Engineer: Let's put both chains on the table first. The target is chaperonin-like RBCX protein 1, chloroplastic, from Mesangiospermae: MESSARILSPTQFPSLFSLPNLNRGNVFPVRPIKPRAFKPMRLHCSKMYVPGFGEASPESKAARNLHNFFTYVAVRIVTAQLESYNPEAYLELMEFLDRHSLNDGDKFLASLMRESSRHKALALRILEVRSAYCKNDFEWDNLKRLAFKMVSESNTRIMREYLTETSPSDTEK
The binder is a 63-residue minibinder, and the starting design is: DDDLDEIAEKIVEKIMEIAAEEGGSLSERKIEFLKEFAKFMLKNGFSAEEIIEFFKIFLRLNQ

A model of the two together, with the target as the first chain:
Amino acid sequence: MESSARILSPTQFPSLFSLPNLNRGNVFPVRPIKPRAFKPMRLHCSKMYVPGFGEASPESKAARNLHNFFTYVAVRIVTAQLESYNPEAYLELMEFLDRHSLNDGDKFLASLMRESSRHKALALRILEVRSAYCKNDFEWDNLKRLAFKMVSESNTRIMREYLTETSPSDTEK
Amino acid sequence: DDDLDEIAEKIVEKIMEIAAEEGGSLSERKIEFLKEFAKFMLKNGFSAEEIIEFFKIFLRLNQ
Repeated sequence: MESSARILSPTQFPSLFSLPNLNRGNVFPVRPIKPRAFKPMRLHCSKMYVPGFGEASPESKAARNLHNFFTYVAVRIVTAQLESYNPEAYLELMEFLDRHSLNDGDKFLASLMRESSRHKALALRILEVRSAYCKNDFEWDNLKRLAFKMVSESNTRIMREYLTETSPSDTEK
Repeated sequence: DDDLDEIAEKIVEKIMEIAAEEGGSLSERKIEFLKEFAKFMLKNGFSAEEIIEFFKIFLRLNQ
């Protein structure tokens, strides 16, 4: 179901996030490079205070929520841009958003890429904006490396899965 | 819930207090970030208490 899923940077899109959703929310909350890897073994085994019943750690859950938020931020940036210069694409993305939750941003993007060729272009833009926001506008310095790694790895995986599924024979260009 | 903005603001006020107790302060950009993050989580069905706990972890990981 869900799994998991802004820029409030006054310098880039200051009004974007303070405006759009102010009071419409009555509908409920409604409502890589070379993955050289890392440490293959086990995570951090042996920590005594695993909080849940063997679920992911609180830190891992927080990272996942942050990752889903980056998708939401990217969607908000793209919708604001589209509202200004391409109202037809704006309405298409908003209609898709009415049908698909952002609670799992990667699932949202994968579905968006497969909806039509125009929706694919929107998904690619959101992937790009999500990376750019994480790299350039996310001010939480000690989290930035992890956040950008997660976004970059996820972007690559989403693109690879799409290409494998839809154009094994093509190289359109 | 029509009160998402008000709830998000209260969540972030609590987080500002916690950051201050840990010796940090939140820039204006970080405050706006957290307000939007809180609204996003509220829209996705998280309770205010769940969001505060996630933000506390978020602050600790950024320390």
What does the site look like?

Analyst: RbcX proteins help assemble Rubisco. The binder's second and third helices cover a helical patch of the target, including N65, L66, N68, F69 and Y72, and a neighbouring loop carrying E139 and W140, with D141, N142 and L143 just beyond. So the surface mixes greasy, aromatic, acidic and polar groups. On the binder, F33, F37 and F40 lie against the aromatic patch, while N62 hydrogen-bonds near the chain's end. All structures and effects discussed here are computed from modelled interfaces; none is an experimental result.

Engineer: The starting design is the first incumbent. Take F58->L, in helix 3. What does it do?

Analyst: It is a better predicted binder, and becomes the incumbent. F58 touches the target's L66, F138, W140 and L143; L58 keeps only L143. The pose shifts, and the binder's L26 loses W140. Fewer contacts don't explain a gain, so the reason stays open.

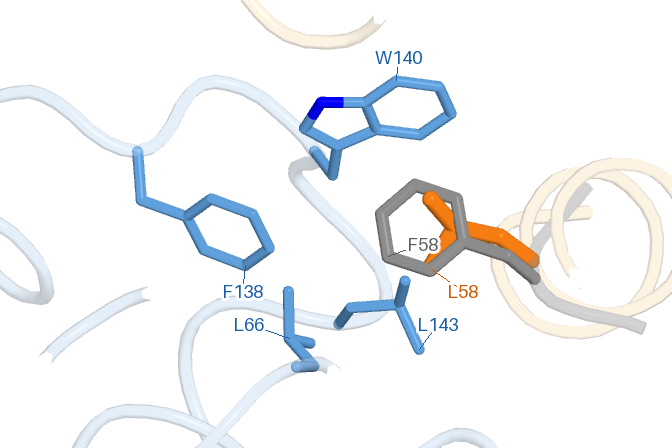
Close-up of F58->L, with the old side chain gray, the new one orange, and the target's L66, F138, W140 and L143 blue. The close-ups each come from a single predicted structure, whose polar contacts are dashed; only those that persist from model to model count as bonds in the text.

Engineer: Same position, now L58->M. How does that longer, flexible side chain do?

Analyst: Predicted affinity is lower, so L58 stays. M58 reaches the target's L66, W140 and L143, where L58 touches L143 alone. The pose moves again, and the contact list doesn't account for the loss.

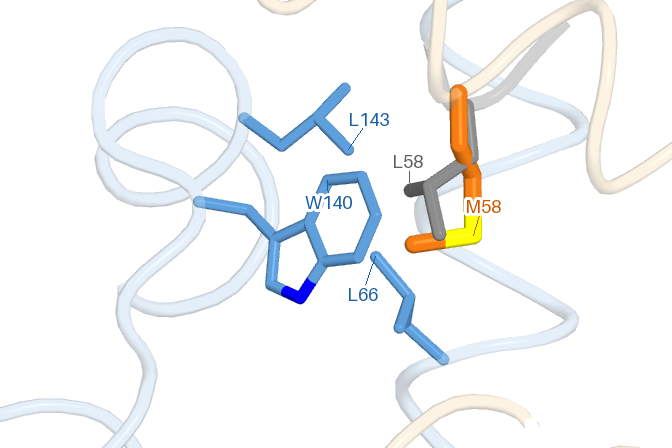
Close-up of L58->M, the old binder laid onto the new pose, with the target's L66, W140 and L143.

Engineer: Next is F40->M, in the middle of helix 2. F40 sits against the target's N68, F69 and Y72. Does methionine serve there?

Analyst: It is predicted to be severely damaging, and the incumbent stands. The model finds no placement for M40 that it trusts, so there are no new contacts to compare. A likely reason is the loss of an aromatic ring beside the target's own rings, F69 and Y72.

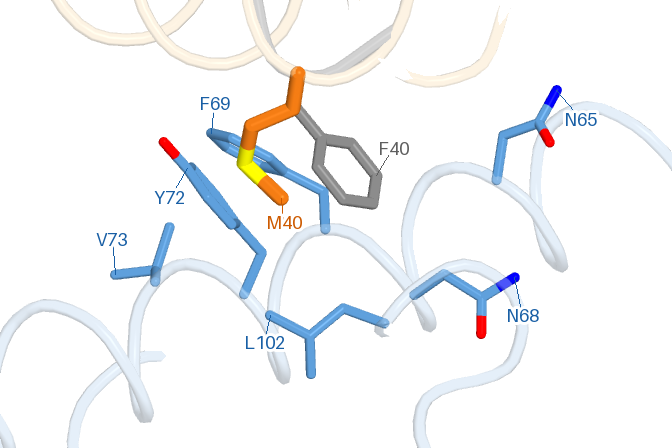
Close-up of F40->M, the variant laid onto the earlier design's pose, with the target's N65, N68, F69, Y72, V73 and L102.

Engineer: Now a pair: R29->Y at the start of helix 2, and N62->Q near the end of helix 3. R29 forms a salt bridge with the target's E139.

Analyst: Together they make a poorer predicted binder, and neither is kept. Y29 gains the target's I7, F138 and W140 and hydrogen-bonds to the backbone of D137 and E139, but gives up the salt bridge. Q62 still touches W140 and L143, yet its side chain no longer hydrogen-bonds to the backbone of D141 and N142. Losing those polar links may be the cost, though the pair can't be split.

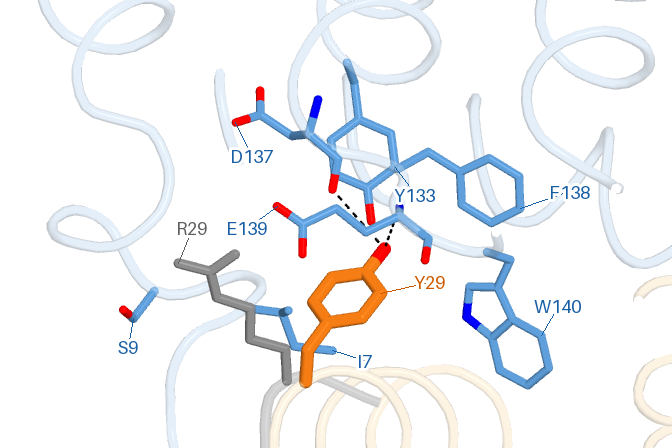
Close-up of R29->Y, with the target's I7, S9, Y133, D137, F138, E139 and W140.

Engineer: Another pair, both in helix 2: I31->V and F37->M. What changes?

Analyst: Predicted affinity is higher, and both substitutions join the incumbent. Residue 31 has no steady target contact before or after. M37 covers the same N65, L66 and F69 as F37 did, so a flexible greasy chain seems able to replace the ring here. The binder's F54 and L58 both gain L66, while F33 loses Y133. The credit can't be assigned to either substitution.

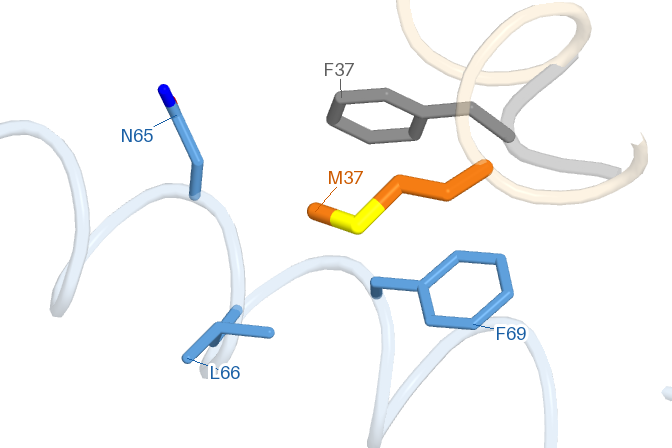
Close-up of F37->M, with the target's N65, L66 and F69.

Engineer: Then K30->I in helix 2 with F46->H in the loop after it. K30 lies on the target's W140, and its side chain hydrogen-bonds to the backbone of E139.

Analyst: The pair is predicted to be strongly damaging, and is dropped. I30 still lies on W140 but cannot make the hydrogen bond, a plausible part of the loss. Residue 46 only grazes the target's N65 either way. Even so, the variant doesn't separate the two.

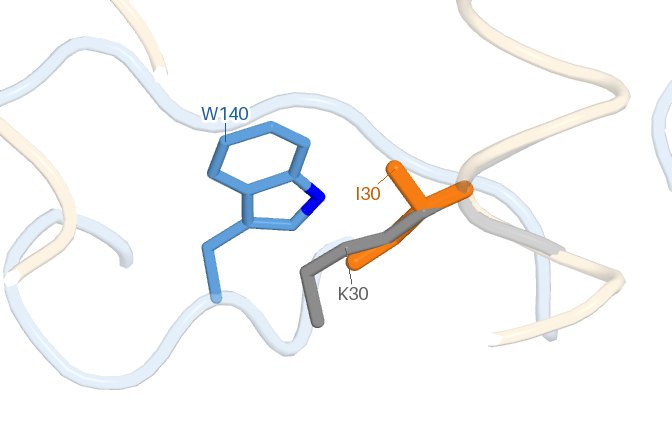
Close-up of K30->I, the old binder laid onto the new pose, with the target's W140.

Engineer: R60->D is a single substitution in helix 3, where R60 pairs with the target's E59. What does reversing the charge do?

Analyst: Predicted affinity is much lower, so R60 stays. The salt bridge disappears and D60 has no steady contact. The probable reason is simple: a negative side chain now faces the negative E59. N62 also loses its side-chain hydrogen bond to the backbone of N142.

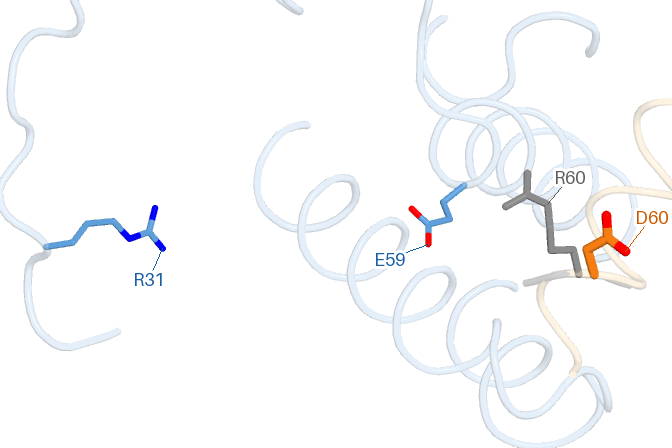
Close-up of R60->D, with the target's R31 and E59.

Engineer: F54->D puts an acid in helix 3, where the phenylalanine covers the target's A62, N65 and L66. What happens?

Analyst: It is predicted to be advantageous, and D54 enters the incumbent. The aspartate keeps A62, loses L66 and trades its packing on N65 for a hydrogen bond, which probably suits that polar residue better. The pose also shifts, bringing the binder's F33 onto F70 and Y133, so the gain may not be local.

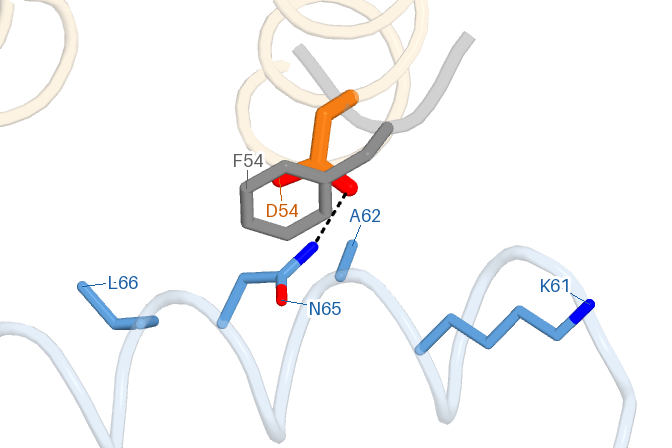
Close-up of F54->D, with the target's K61, A62, N65 and L66.

Engineer: Now L34->E in helix 2 together with F46->Q in the loop. L34 lies on the target's W140, and F46 on N65.

Analyst: This is a far poorer predicted binder, and the incumbent is unchanged. E34 stays against W140, and Q46 hydrogen-bonds to N65. K30 loses its hydrogen bond to the backbone of E139. A charge in a greasy contact with W140 is a reasonable suspect, but F46->Q changes at the same time.

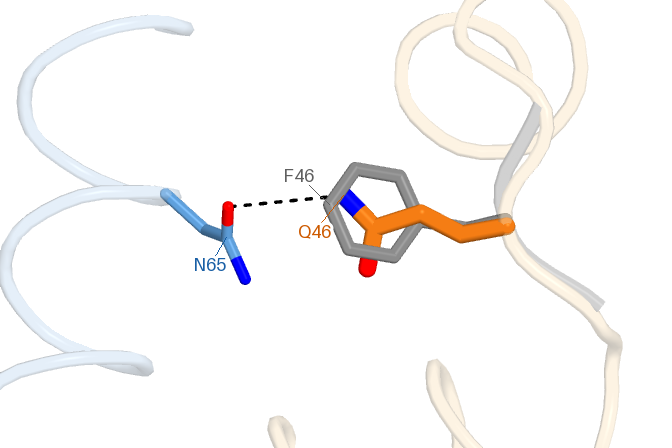
Close-up of F46->Q, with the target's N65.

Engineer: And L34->K, by itself?

Analyst: Predicted affinity drops sharply, and L34 is retained. K34 only brushes the target's E139 and W140. Here the blame does fall on position 34: lysine likely makes a poor substitute for a greasy side chain against W140. In the shifted pose, F33 also loses F70 and Y133.

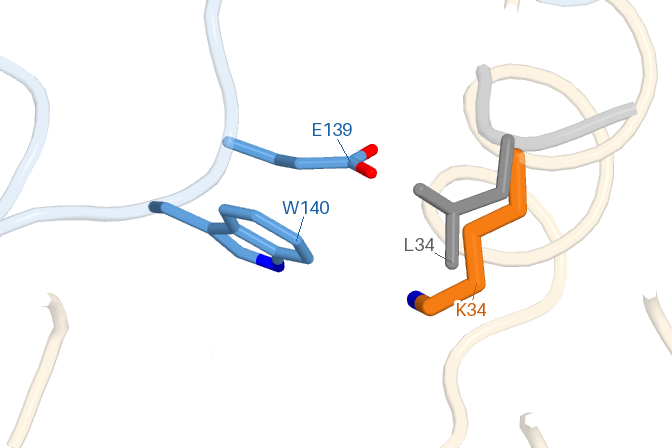
Close-up of L34->K, the old binder laid onto the new pose, with the target's E139 and W140.

Engineer: What about E28->Q, at the start of helix 2, which removes a charge?

Analyst: It is tolerated, with predicted affinity about level, so the incumbent keeps E28. Neither side chain has a steady target contact, which probably explains the small effect.

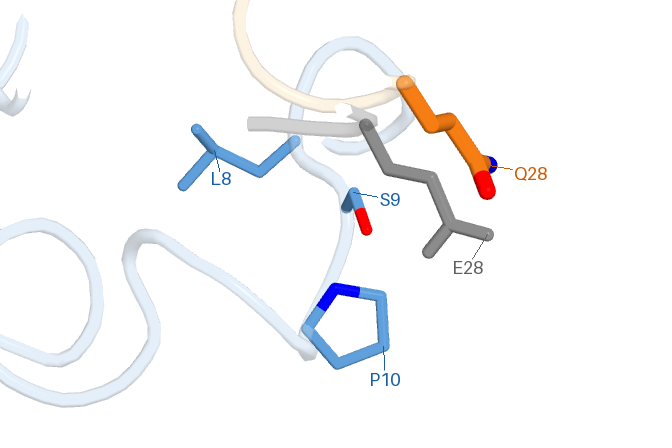
Close-up of E28->Q, with the target's L8, S9 and P10.

Engineer: Next, M37->L in helix 2 and L58->I in helix 3. M37 covers the target's N65, L66 and F69; L58 covers A62, L66 and L143.

Analyst: Predicted affinity barely changes, and the incumbent stays as it is. L37 keeps only F69, while I58 holds L66 and picks up W140. F33 loses F70 and Y133 as well. The contacts don't show why those losses cost so little; the side chains do all remain greasy.

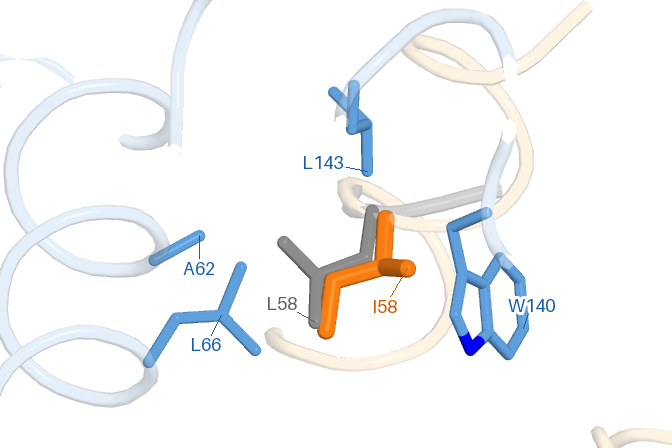
Close-up of L58->I, the old binder laid onto the new pose, with the target's A62, L66, W140 and L143.

Engineer: Q63->K changes the last residue. Does the new charge matter?

Analyst: The model sees no real difference, and Q63 stays. Residue 63 bonds to the target's N142 through its own backbone, and that bond survives, so the side chain probably matters little.

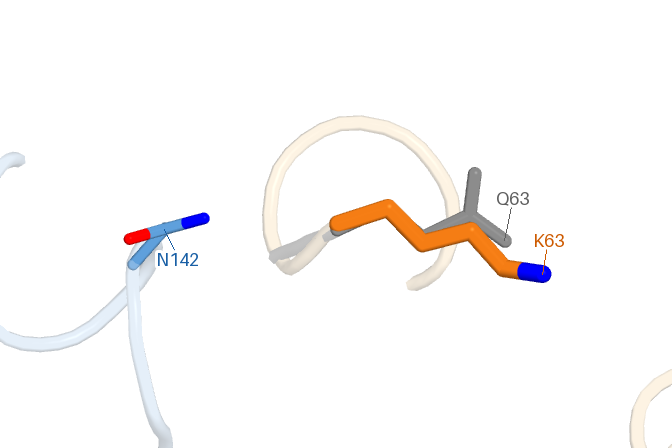
Close-up of Q63->K, the old binder laid onto the new pose, with the target's N142.

Engineer: Now K30->M in helix 2 with L58->H in helix 3?

Analyst: The combination is predicted to be highly damaging, and is rejected. No reliable pose emerges, so the new contacts can't be read. M30 cannot replace lysine's hydrogen bond to the backbone of E139, and H58 puts a polar ring where leucine meets A62, L66 and L143. Either could contribute.

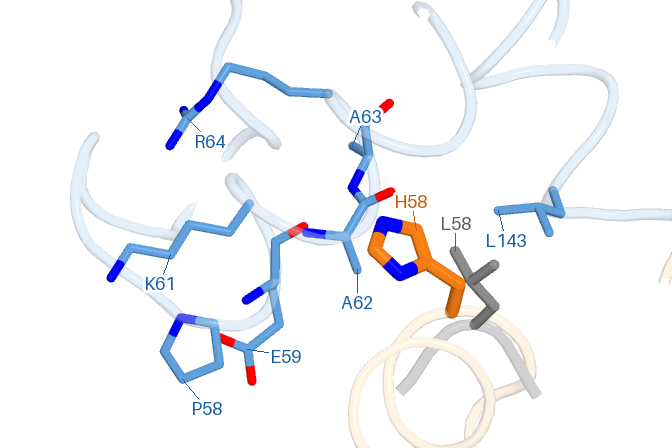
Close-up of L58->H, the variant laid onto the earlier design's pose, with the target's P58, E59, K61, A62, A63, R64 and L143.

Engineer: R29->K keeps the positive charge. In the incumbent, R29 just grazes the target's D137 and E139.

Analyst: It is tolerated, roughly equal in predicted affinity, and R29 remains. K29 forms a salt bridge with E139, yet the prediction doesn't reward it. Keeping the charge may be why the swap is harmless.

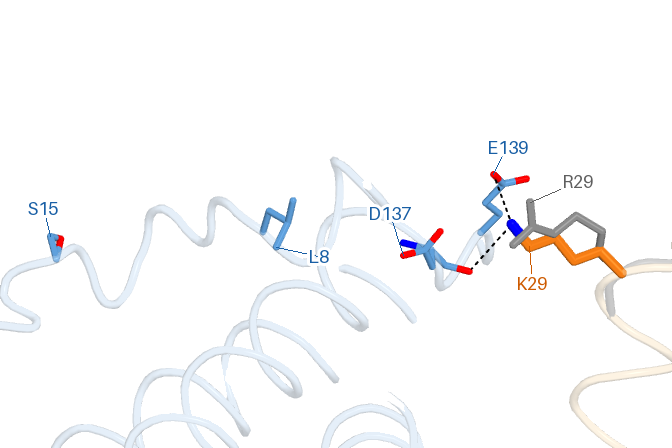
Close-up of R29->K, with the target's L8, S15, D137 and E139.

Engineer: Then R29->V and K30->F, neighbours in helix 2. Both positive charges go.

Analyst: This is a much poorer predicted binder, and neither is carried forward. The model settles on no dependable pose. Removing two positive charges near the acidic D137 and E139 is a likely problem, but the shares of V29 and F30 are unknown.

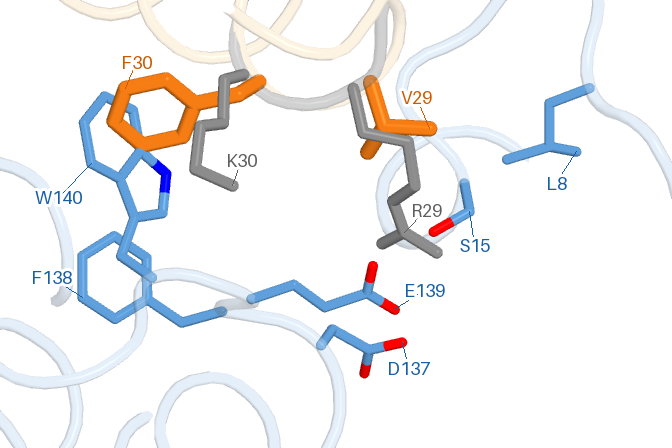
Close-up of R29->V and K30->F, the variant laid onto the earlier design's pose, with the target's L8, S15, D137, F138, E139 and W140.

Engineer: K30->L comes with N62->V. N62's side chain hydrogen-bonds to the backbone of the target's D141, N142 and L143.

Analyst: Predicted affinity is lower, and the incumbent holds. L30 and V62 both still touch W140, but the hydrogen bonds from K30 and N62 are gone, as neither greasy side chain can form them. That fits the loss without dividing it. L58 also drops L66 and L143.

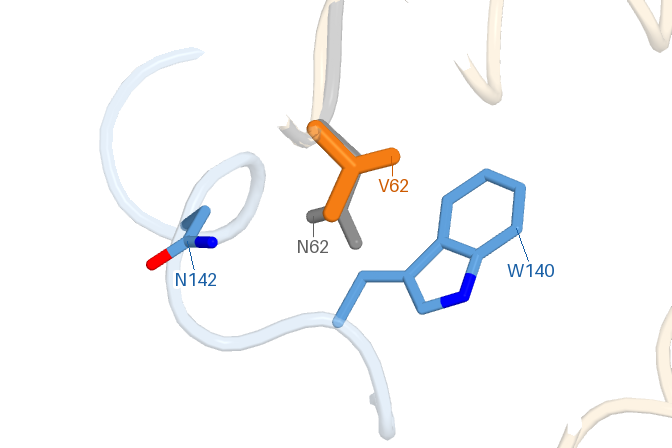
Close-up of N62->V, the old binder laid onto the new pose, with the target's W140 and N142.

Engineer: Back to position 28, with E28->K?

Analyst: Nothing much happens to predicted affinity, and E28 stays. Lysine, like glutamate, makes no steady target contact, so even a reversed charge seems to matter little here.

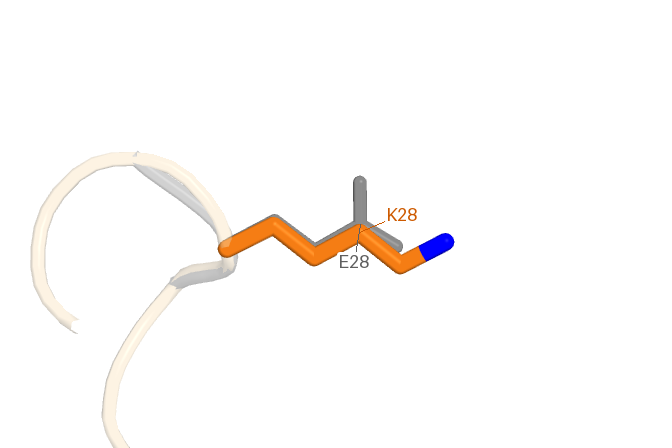
Close-up of E28->K, the old binder laid onto the new pose, with no target residue close enough to be drawn.

Engineer: And I57->W, in helix 3? I57 fits against the target's P58, E59 and A62.

Analyst: It is predicted to be gravely damaging, and I57 is kept. The model has no trustworthy pose for W57. The much larger side chain probably doesn't fit where isoleucine does.

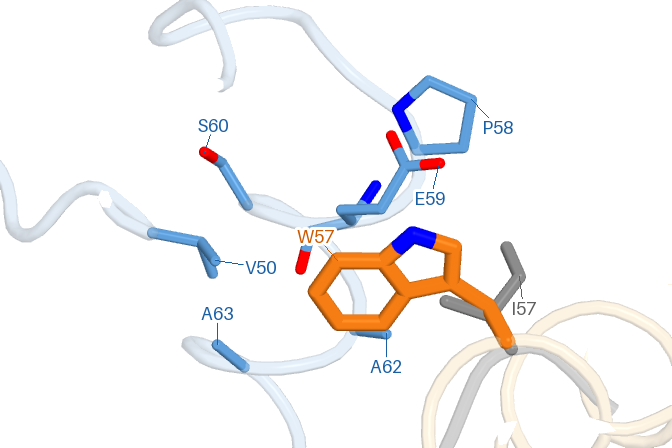
Close-up of I57->W, the variant laid onto the earlier design's pose, with the target's V50, P58, E59, S60, A62 and A63.

Engineer: So which design is best overall?

Analyst: The one carrying V31, M37, D54 and L58, whose predicted affinity is far higher than the starting design's. Its modelled interface is confident. Its sequence is: DDDLDEIAEKIVEKIMEIAAEEGGSLSERKVEFLKEMAKFMLKNGFSAEEIIEDFKILLRLNQ

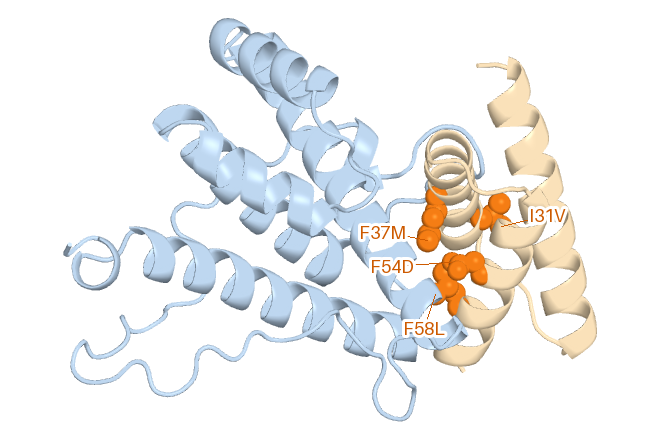
The whole final complex, with the target pale blue, the binder pale orange, and the side chains that differ from the start shown as orange spheres.

Engineer: What does this target want from a binder?

Analyst: The predictions favor a greasy core with polar contacts placed around it. Against the target's aromatic patch, keep F40, since methionine fails there; F33 touches much of the same patch but is untested. Position 37 accepts methionine, and leucine in a tolerated pair. L34 should stay greasy against W140: lysine alone is very costly, and glutamate falls in a pair. I57 should not become tryptophan. At position 58, leucine beats phenylalanine and methionine, isoleucine passes in a pair, and histidine appears only in a failed one.

For polar contacts, R60 should stay positive opposite E59, and D54 suits N65. K30 and N62 look worth keeping for their hydrogen bonds to the target's backbone, though every substitution at either came with another. Position 29 accepts lysine; tyrosine and valine there appear only in losing pairs. Position 46 is unresolved for the same reason. Positions 28 and 63 tolerate the changes tried, so they offer room for other needs. And don't simply count contacts: L58 touches less than F58 at first, yet is the better predicted binder.